# A helical minibinder on a bacterial DUF559 protein

The binder covers a mixed surface on its target, a bacterial DUF559 domain-containing protein: several strands, neighboring loops and parts of the helices around them, with aromatic side chains lying among charged ones. The binder has 86 residues and meets this surface with two helices. All structures and binding outcomes here are computed predictions, not measurements.

Target sequence: MLETARGLRRKMTSQERKLWYAFLKDYPVKIYKQRIIESFVVDFYCASAHLIIEVDGLIHLQNAAQDRDEARSRRLQAYDLEVLRFTNAEIETQFSDVCSKIDRVIRERRAVFDEEARGDVE

Starting binder sequence: GKEALEKFEKRMEIRFAKQNVELLEELLKFQEKLYEKLEEEGEEAEEGLVKEYEKYKAKYDKRKAKLLKKQAKEFKKSKKKFLASQ

Modelled complex:
């Protein structure tokens, strides 16, 4: 109840808003913002790339105890998820590099899942 | 060989992960509708929307449990066939 309510009402930081409105919102592949995955609120999620994008992930991941971080990792492993983390400073001072890295990682990971769907052993 | 088994296991893992993400995406789309309702109706609607989410989530969890159980069976069967073919 309280965890769900907190997840539903979570507001983006200024750095998260910058990344969303300047890049992710109009990215050619669907990006979800502020989603609850396995009882954890994630900043951004690209389903086709199996990719979580976290800004200043120190707060969101460190608030889980080490035990809860390991449990989160096990629950997320079933989705074959990668977590790509950026600091607020990177968003503020290296934004172009952040966007380029996100684009590259999305393209690379989508290729992996597309190849497996085709049974590329042939 | 060890390399062939690892490749087999990775291939199965990716297949299952895709199925799991497809199911997860249904939940994420439902969450999107709840965020829209909360924004439209305001904070007074929150308790009702939380209850609506928990009901949907319970159904999702049952579907996920069934999917994972099916995957475990499929993995066991496929691994046995793979090892027998070595």
């Amino acid at each position: 109840m309280l965890e769900t309510a907190r997840g539903l009402r979570r507001k983006m930081t200024s750095q998260e808003r910058k990344l969303w409105y300047a890049f992710l919102k109009d990215y050619p592949v669907k990006i979800y913002k502020q989603r609850i995955i396995e009882s954890f609120v994630v900043d951004f999620y690209c389903a086709s790339a199996h990719l979580i994008i976290e800004v200043d992930g120190l707060i969101h991941l460190q608030n889980a105890a080490q035990d809860r971080d390991e449990a989160r990792s096990r629950r997320l492993q079933a989705y074959d998820l990668e977590v790509l983390r950026f600091t607020n400073a990177e968003i503020e001072t290296q934004f172009s590099d952040v966007c380029s890295k996100i684009d590259r990682v999305i393209r690379e990971r989508r290729a992996v899942f597309d190849e497996e769907a085709r049974g590329d052993v042939e | 060989g060890k390399e062939a088994l690892e490749k087999f296991e990775k291939r199965m893992e990716i297949r299952f992960a895709k199925q799991n993400v497809e199911l997860l995406e249904e939940l994420l789309k439902f969450q999107e509708k709840l965020y829209e309702k909360l924004e439209e109706e305001g904070e007074e609607a929150e308790e009702g929307l939380v209850k609506e989410y928990e009901k949907y989530k319970a159904k999702y969890d049952k579907r996920k449990a069934k999917l994972l159980k099916k995957q475990a069976k499929e993995f066991k069967k496929s691994k046995k066939k793979f090892l027998a073919s070595q």

All mutations are in the binder, and target residues are marked as such. Each variant is made from the parent, the best design up to that point.

## The first helix and its surroundings

Against the parent, the variant combining p.Val21Lys and p.Tyr35Ile loses heavily on predicted affinity. Val21 sits against target Ala47, His50 and Tyr79, while Tyr35 hydrogen-bonds to the backbone of target Gly7 and Gln34. The variant cannot be placed reliably on the target. A charge in a snug site, a missing hydroxyl or both may be responsible.

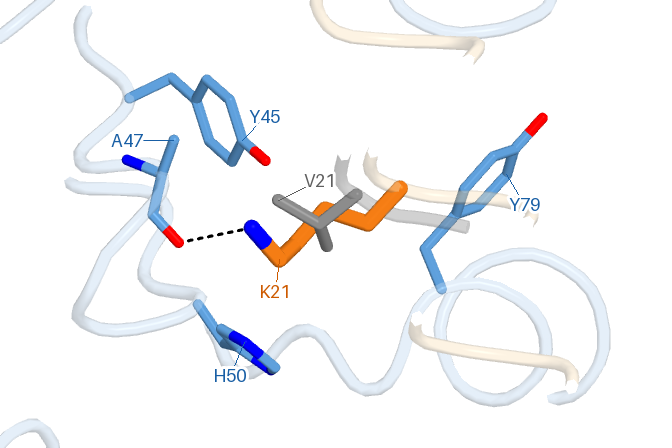
p.Val21Lys, with the old side chain in gray, the new one in orange, and target Ala47, His50 and Tyr79 in blue. These views use one predicted model apiece and draw its polar contacts as dashes; some don't hold up in repeat predictions, and the text doesn't count them.

The modelled effect of p.Arg11Lys on binding is neutral. Lysine still rests against target Glu116 but lacks arginine's salt bridge to it, which suggests that this ion pair contributes little. The parent is retained.

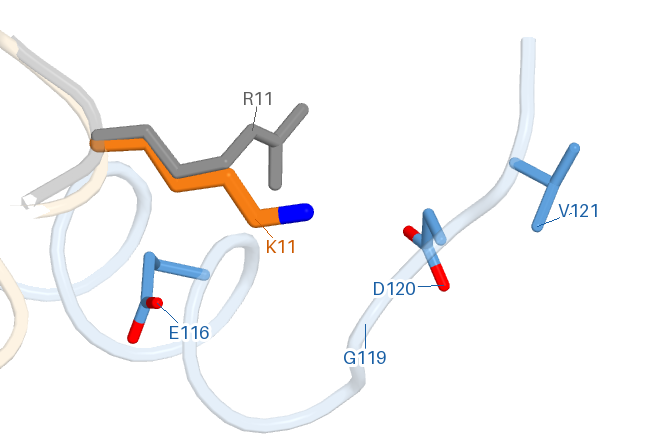
p.Arg11Lys near target Glu116 and Asp120.

For p.Glu32Met, the prediction is a probable impairment. Glu32 forms salt bridges with target Lys30 and Arg35, whereas uncharged methionine only grazes the arginine. This basic patch appears to need an acidic partner.

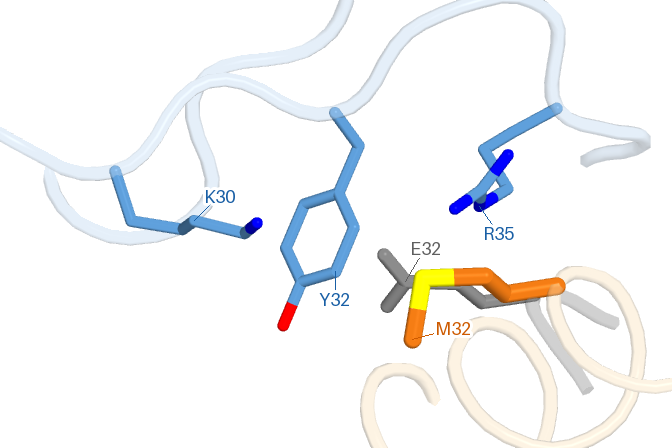
p.Glu32Met beside target Lys30, Tyr32 and Arg35.

The computed affinity conferred by p.Phe16Met with p.Ala17Leu trails that of the parent. Position 16 gives up a marginal touch on target Ala78. Leu17 keeps alanine's contacts with target Tyr79 and Asp80 and also reaches target Phe113, so the contacts do not readily explain the decline.

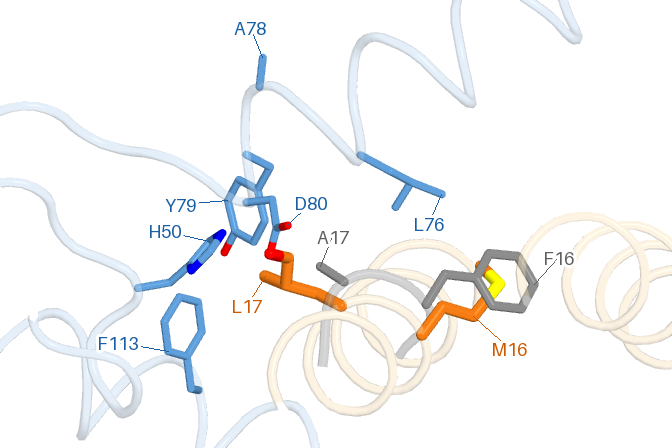
p.Phe16Met and p.Ala17Leu with target Ala78, Tyr79, Asp80 and Phe113.

Introduced together, p.Leu28Glu and p.Lys64Arg give a predicted affinity that is severely compromised. Glu28 occupies leucine's place among target Tyr32, Arg35 and Tyr45, adding a salt bridge to the arginine. On the second helix, Arg64 stays paired with target Glu38 and gains hydrogen bonds. Partly burying a carboxylate between aromatic rings may cost more than these bonds repay, though Arg11 and Lys18 also lose packing.

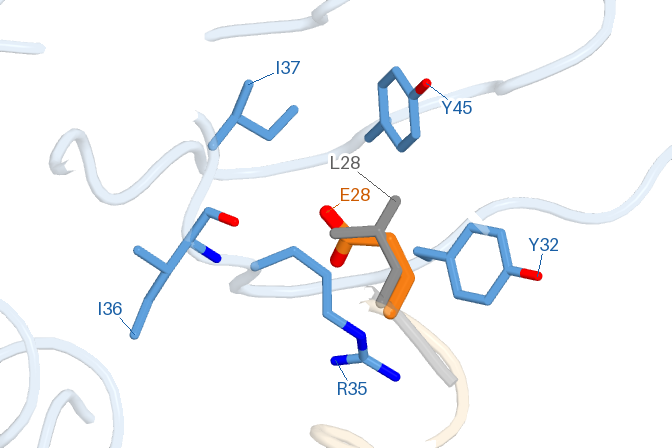
p.Leu28Glu among target Tyr32, Arg35 and Tyr45.

Against the parent, the variant with p.Ala17Leu and p.Val50Phe loses by a wide margin on expected affinity. Ala17 lies against target Tyr79 and Asp80, and Val50, on the second helix, against target Thr4 and Ala5. Both replacements are bulkier, so crowding is plausible, but no dependable bound structure emerges to show it.

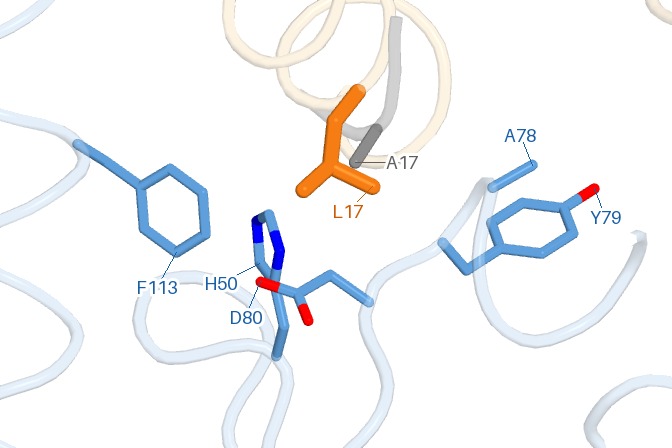
p.Ala17Leu near target Tyr79, Asp80 and Phe113.

## Across the target's strands

The predicted effect of p.Glu32Asp with p.Tyr35Phe is detrimental. The shorter Asp32 pairs with target Arg35 but no longer with target Lys30. Phe35 retains much of the ring's packing, yet without a hydroxyl it cannot bond to the backbone of target Gly7 and Gln34. Either loss could matter.

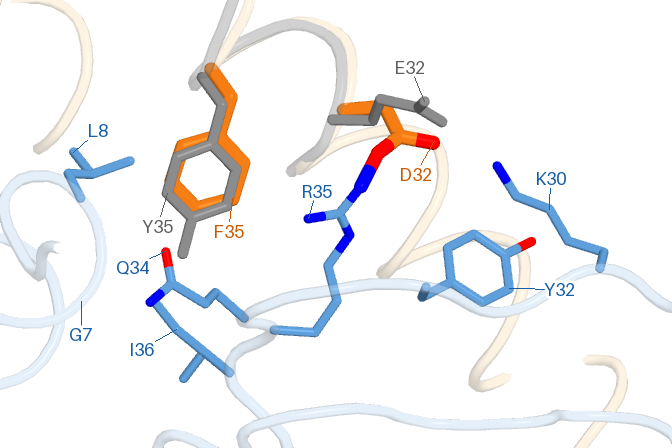
p.Glu32Asp and p.Tyr35Phe with target Gly7, Lys30, Gln34 and Arg35.

For p.Val21Ile with p.Glu32Asp, the forecast is a large impairment. No trustworthy complex is obtained. Because the previous variant still docks with Asp32, suspicion falls on isoleucine's extra methyl group, which may not fit against target Ala47, His50 and Tyr79.

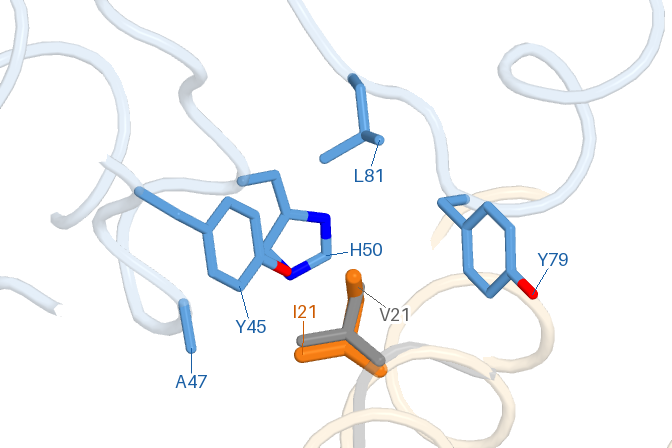
p.Val21Ile facing target Ala47, His50 and Tyr79.

The modelled affinity conferred by p.Leu28Val exceeds that of the parent. Valine preserves the packing against target Tyr32, Arg35 and Tyr45, along with the backbone hydrogen bond to that arginine, while Leu24 loses touch with target Tyr45. A smaller nonpolar group may settle more easily here, although the contacts reveal no clear cause. This variant becomes the parent.

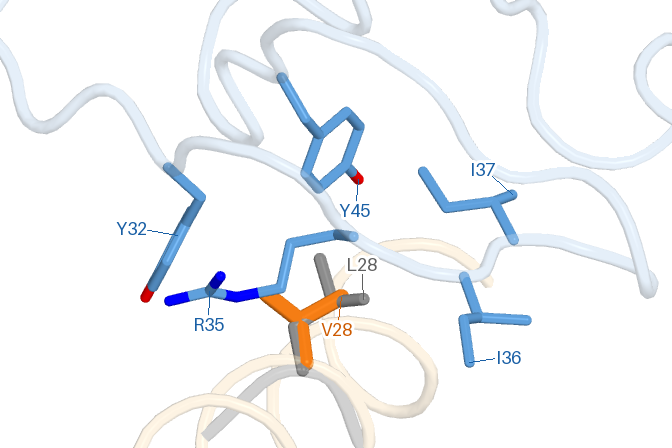
p.Leu28Val among target Tyr32, Arg35 and Tyr45.

## Along the second helix

Introduced into the binder, p.Glu46Leu and p.Glu54Arg leave the expected affinity conserved. Leu46 trades a salt bridge with target Arg9 for broader packing that includes target Ala5 and Leu8, and binder Glu43 takes over the ion pair. Arg54 exchanges a hydrogen bond to target Thr4 for contact with target Met1. The trades may cancel, and neither mutation is kept.

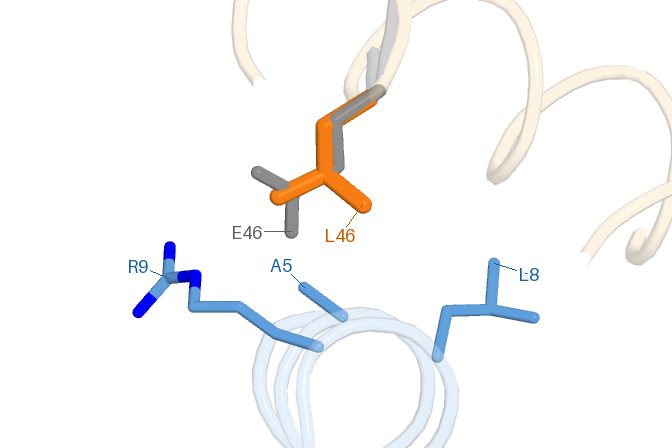
p.Glu46Leu beside target Ala5, Leu8 and Arg9.

Against the parent, the variant with p.Lys29Leu and p.Lys64Arg ties on predicted affinity. Leu29, on the first helix, leans on target Tyr32 as lysine does. Arg64 keeps its bonds to target Glu38 and Tyr79 and engages target Arg75, where like charges may offset the added packing and hydrogen bond. The parent stands, and this tolerance of Arg64 points toward Glu28 in the earlier loss.

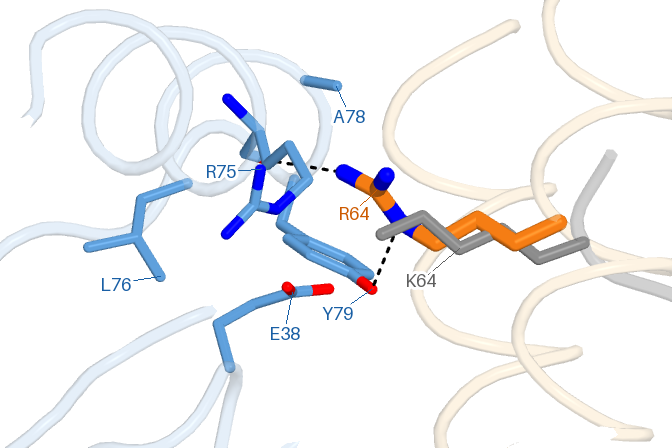
p.Lys64Arg with target Glu38, Arg75 and Tyr79.

The computed effect of p.Lys29Glu with p.Lys64Leu on binding is favorable. Glu29 adds a hydrogen bond to target Tyr32. Leu64 gives up lysine's polar bonds to target Glu38 and Tyr79 and instead lies against target Arg75 and Tyr79, whose aliphatic stem and ring can suit a nonpolar neighbor. Either mutation may supply the gain, and both pass into the new parent.

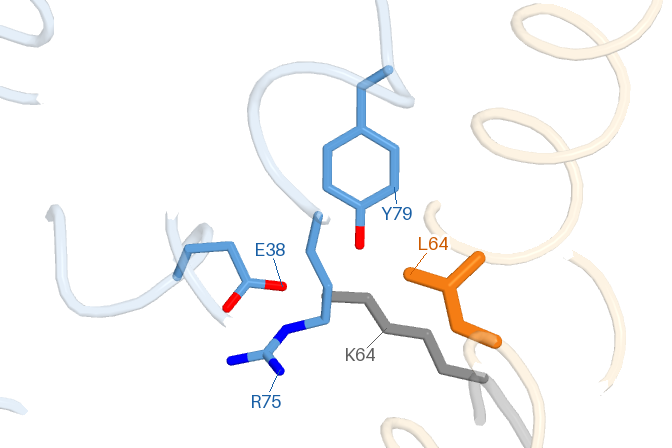
p.Lys64Leu with target Glu38, Arg75 and Tyr79.

## The target's C-terminal segment and the length of the first helix

For p.Arg11Lys with p.Arg15Tyr, the prediction is a probable wash. The parent's arginines only skim target Asp120 and Glu116, respectively. Lys11 settles against that glutamate, while Tyr15 finds no lasting partner. Both positions seem peripheral, and the parent is unchanged.

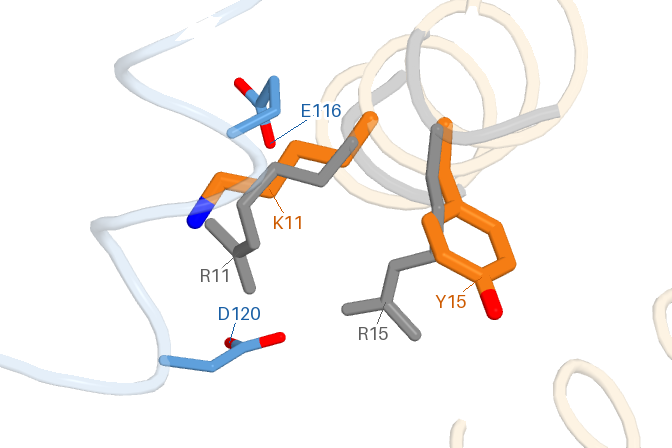
p.Arg11Lys and p.Arg15Tyr near target Glu116 and Asp120.

The expected affinity conferred by p.Arg11Met with p.Leu49Ile roughly equals that of the parent. Met11 loses a faint contact with target Asp120, and Ile49, on the second helix, brushes target Leu8 as lightly as leucine does. Little changes at the interface, and neither is adopted.

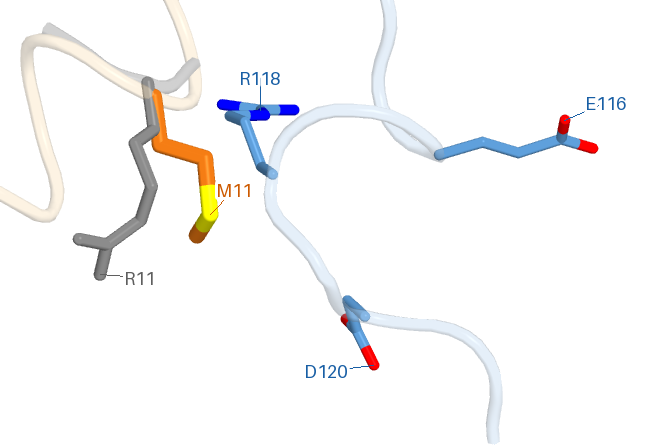
p.Arg11Met near target Glu116, Arg118 and Asp120.

Introduced together, p.Lys18Leu and p.Glu25Arg give a modelled affinity that is compromised. Leu18 makes fuller contact than lysine, against target Phe113, Glu116 and Ala117. Arg25, however, forfeits glutamate's hydrogen bond to target Tyr32 and most of its packing on target Tyr32 and Ala47, making it the likelier cause.

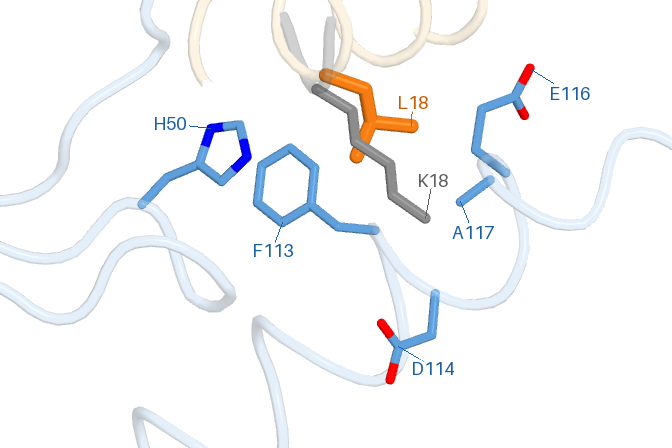
p.Lys18Leu beside target Phe113, Glu116 and Ala117.

Against the parent, the variant with p.Ile14Arg and p.Glu32Asp wins on predicted affinity. Arg14 keeps isoleucine's packing against target Val112 and Phe113, leaves target Glu116 and approaches the like-charged target Arg118. Asp32 preserves the salt bridge to target Arg35. These local contacts do not explain the gain, though binder Leu68 newly meets target Ala78. Both mutations are carried forward.

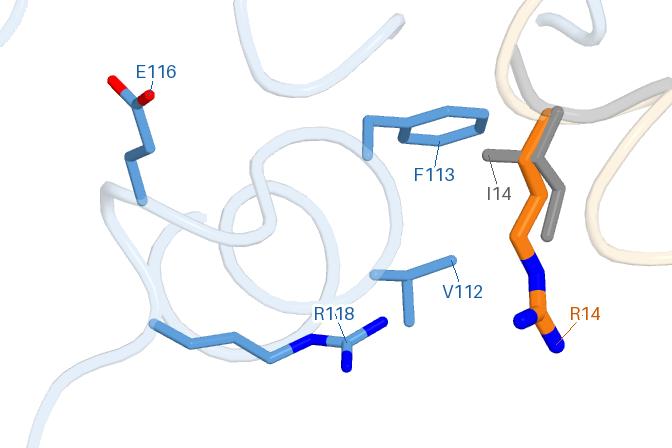
p.Ile14Arg with target Val112, Phe113, Glu116 and Arg118.

The computed effect of p.Tyr35His on binding is neutral. Histidine still contacts target Leu8 and bonds to the backbone of target Gln34, while the bond to target Gly7 disappears and binder Leu34 gains contact with target Leu8. A ring that can donate a hydrogen bond seems sufficient. The parent keeps Tyr35.

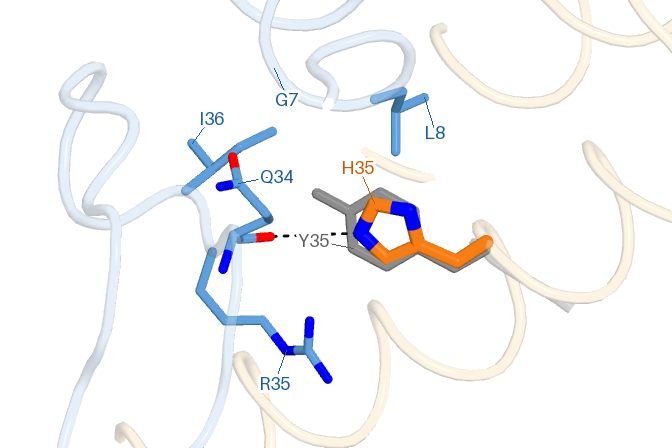
p.Tyr35His beside target Gly7, Leu8 and Gln34.

## The whole interface

The best design carries p.Ile14Arg, p.Leu28Val, p.Lys29Glu, p.Glu32Asp and p.Lys64Leu, and is predicted to bind far better than the starting binder.

Final binder sequence: GKEALEKFEKRMERRFAKQNVELLEELVEFQDKLYEKLEEEGEEAEEGLVKEYEKYKAKYDKRLAKLLKKQAKEFKKSKKKFLASQ

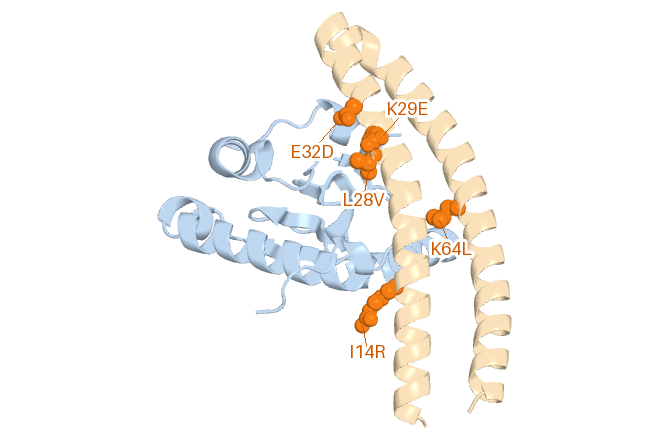
The final complex, with the target in pale blue, the binder in pale orange and the mutated side chains as orange spheres.

The predictions favor compact nonpolar side chains at the center of the first helix: valine at 21, against target Ala47, His50 and Tyr79, and valine at 28, against target Tyr32, Arg35 and Tyr45. Around them they favor glutamate at 25 for target Tyr32, an acid at 32 for target Arg35, and a hydrogen-bonding ring at 35 for the backbone of target Gln34. Glu29 with Leu64, and Arg14 with Asp32, are supported as improvements only in pairs. Positions 11, 15 and 49 appear permissive.

The predictions disfavor removing the acid at 32. With less certainty, because the evidence comes from combined mutations, they also disfavor charge at 21 or 28, extra bulk at 17, 21 or 50, charge reversal at 25, and a side chain at 35 that cannot hydrogen-bond.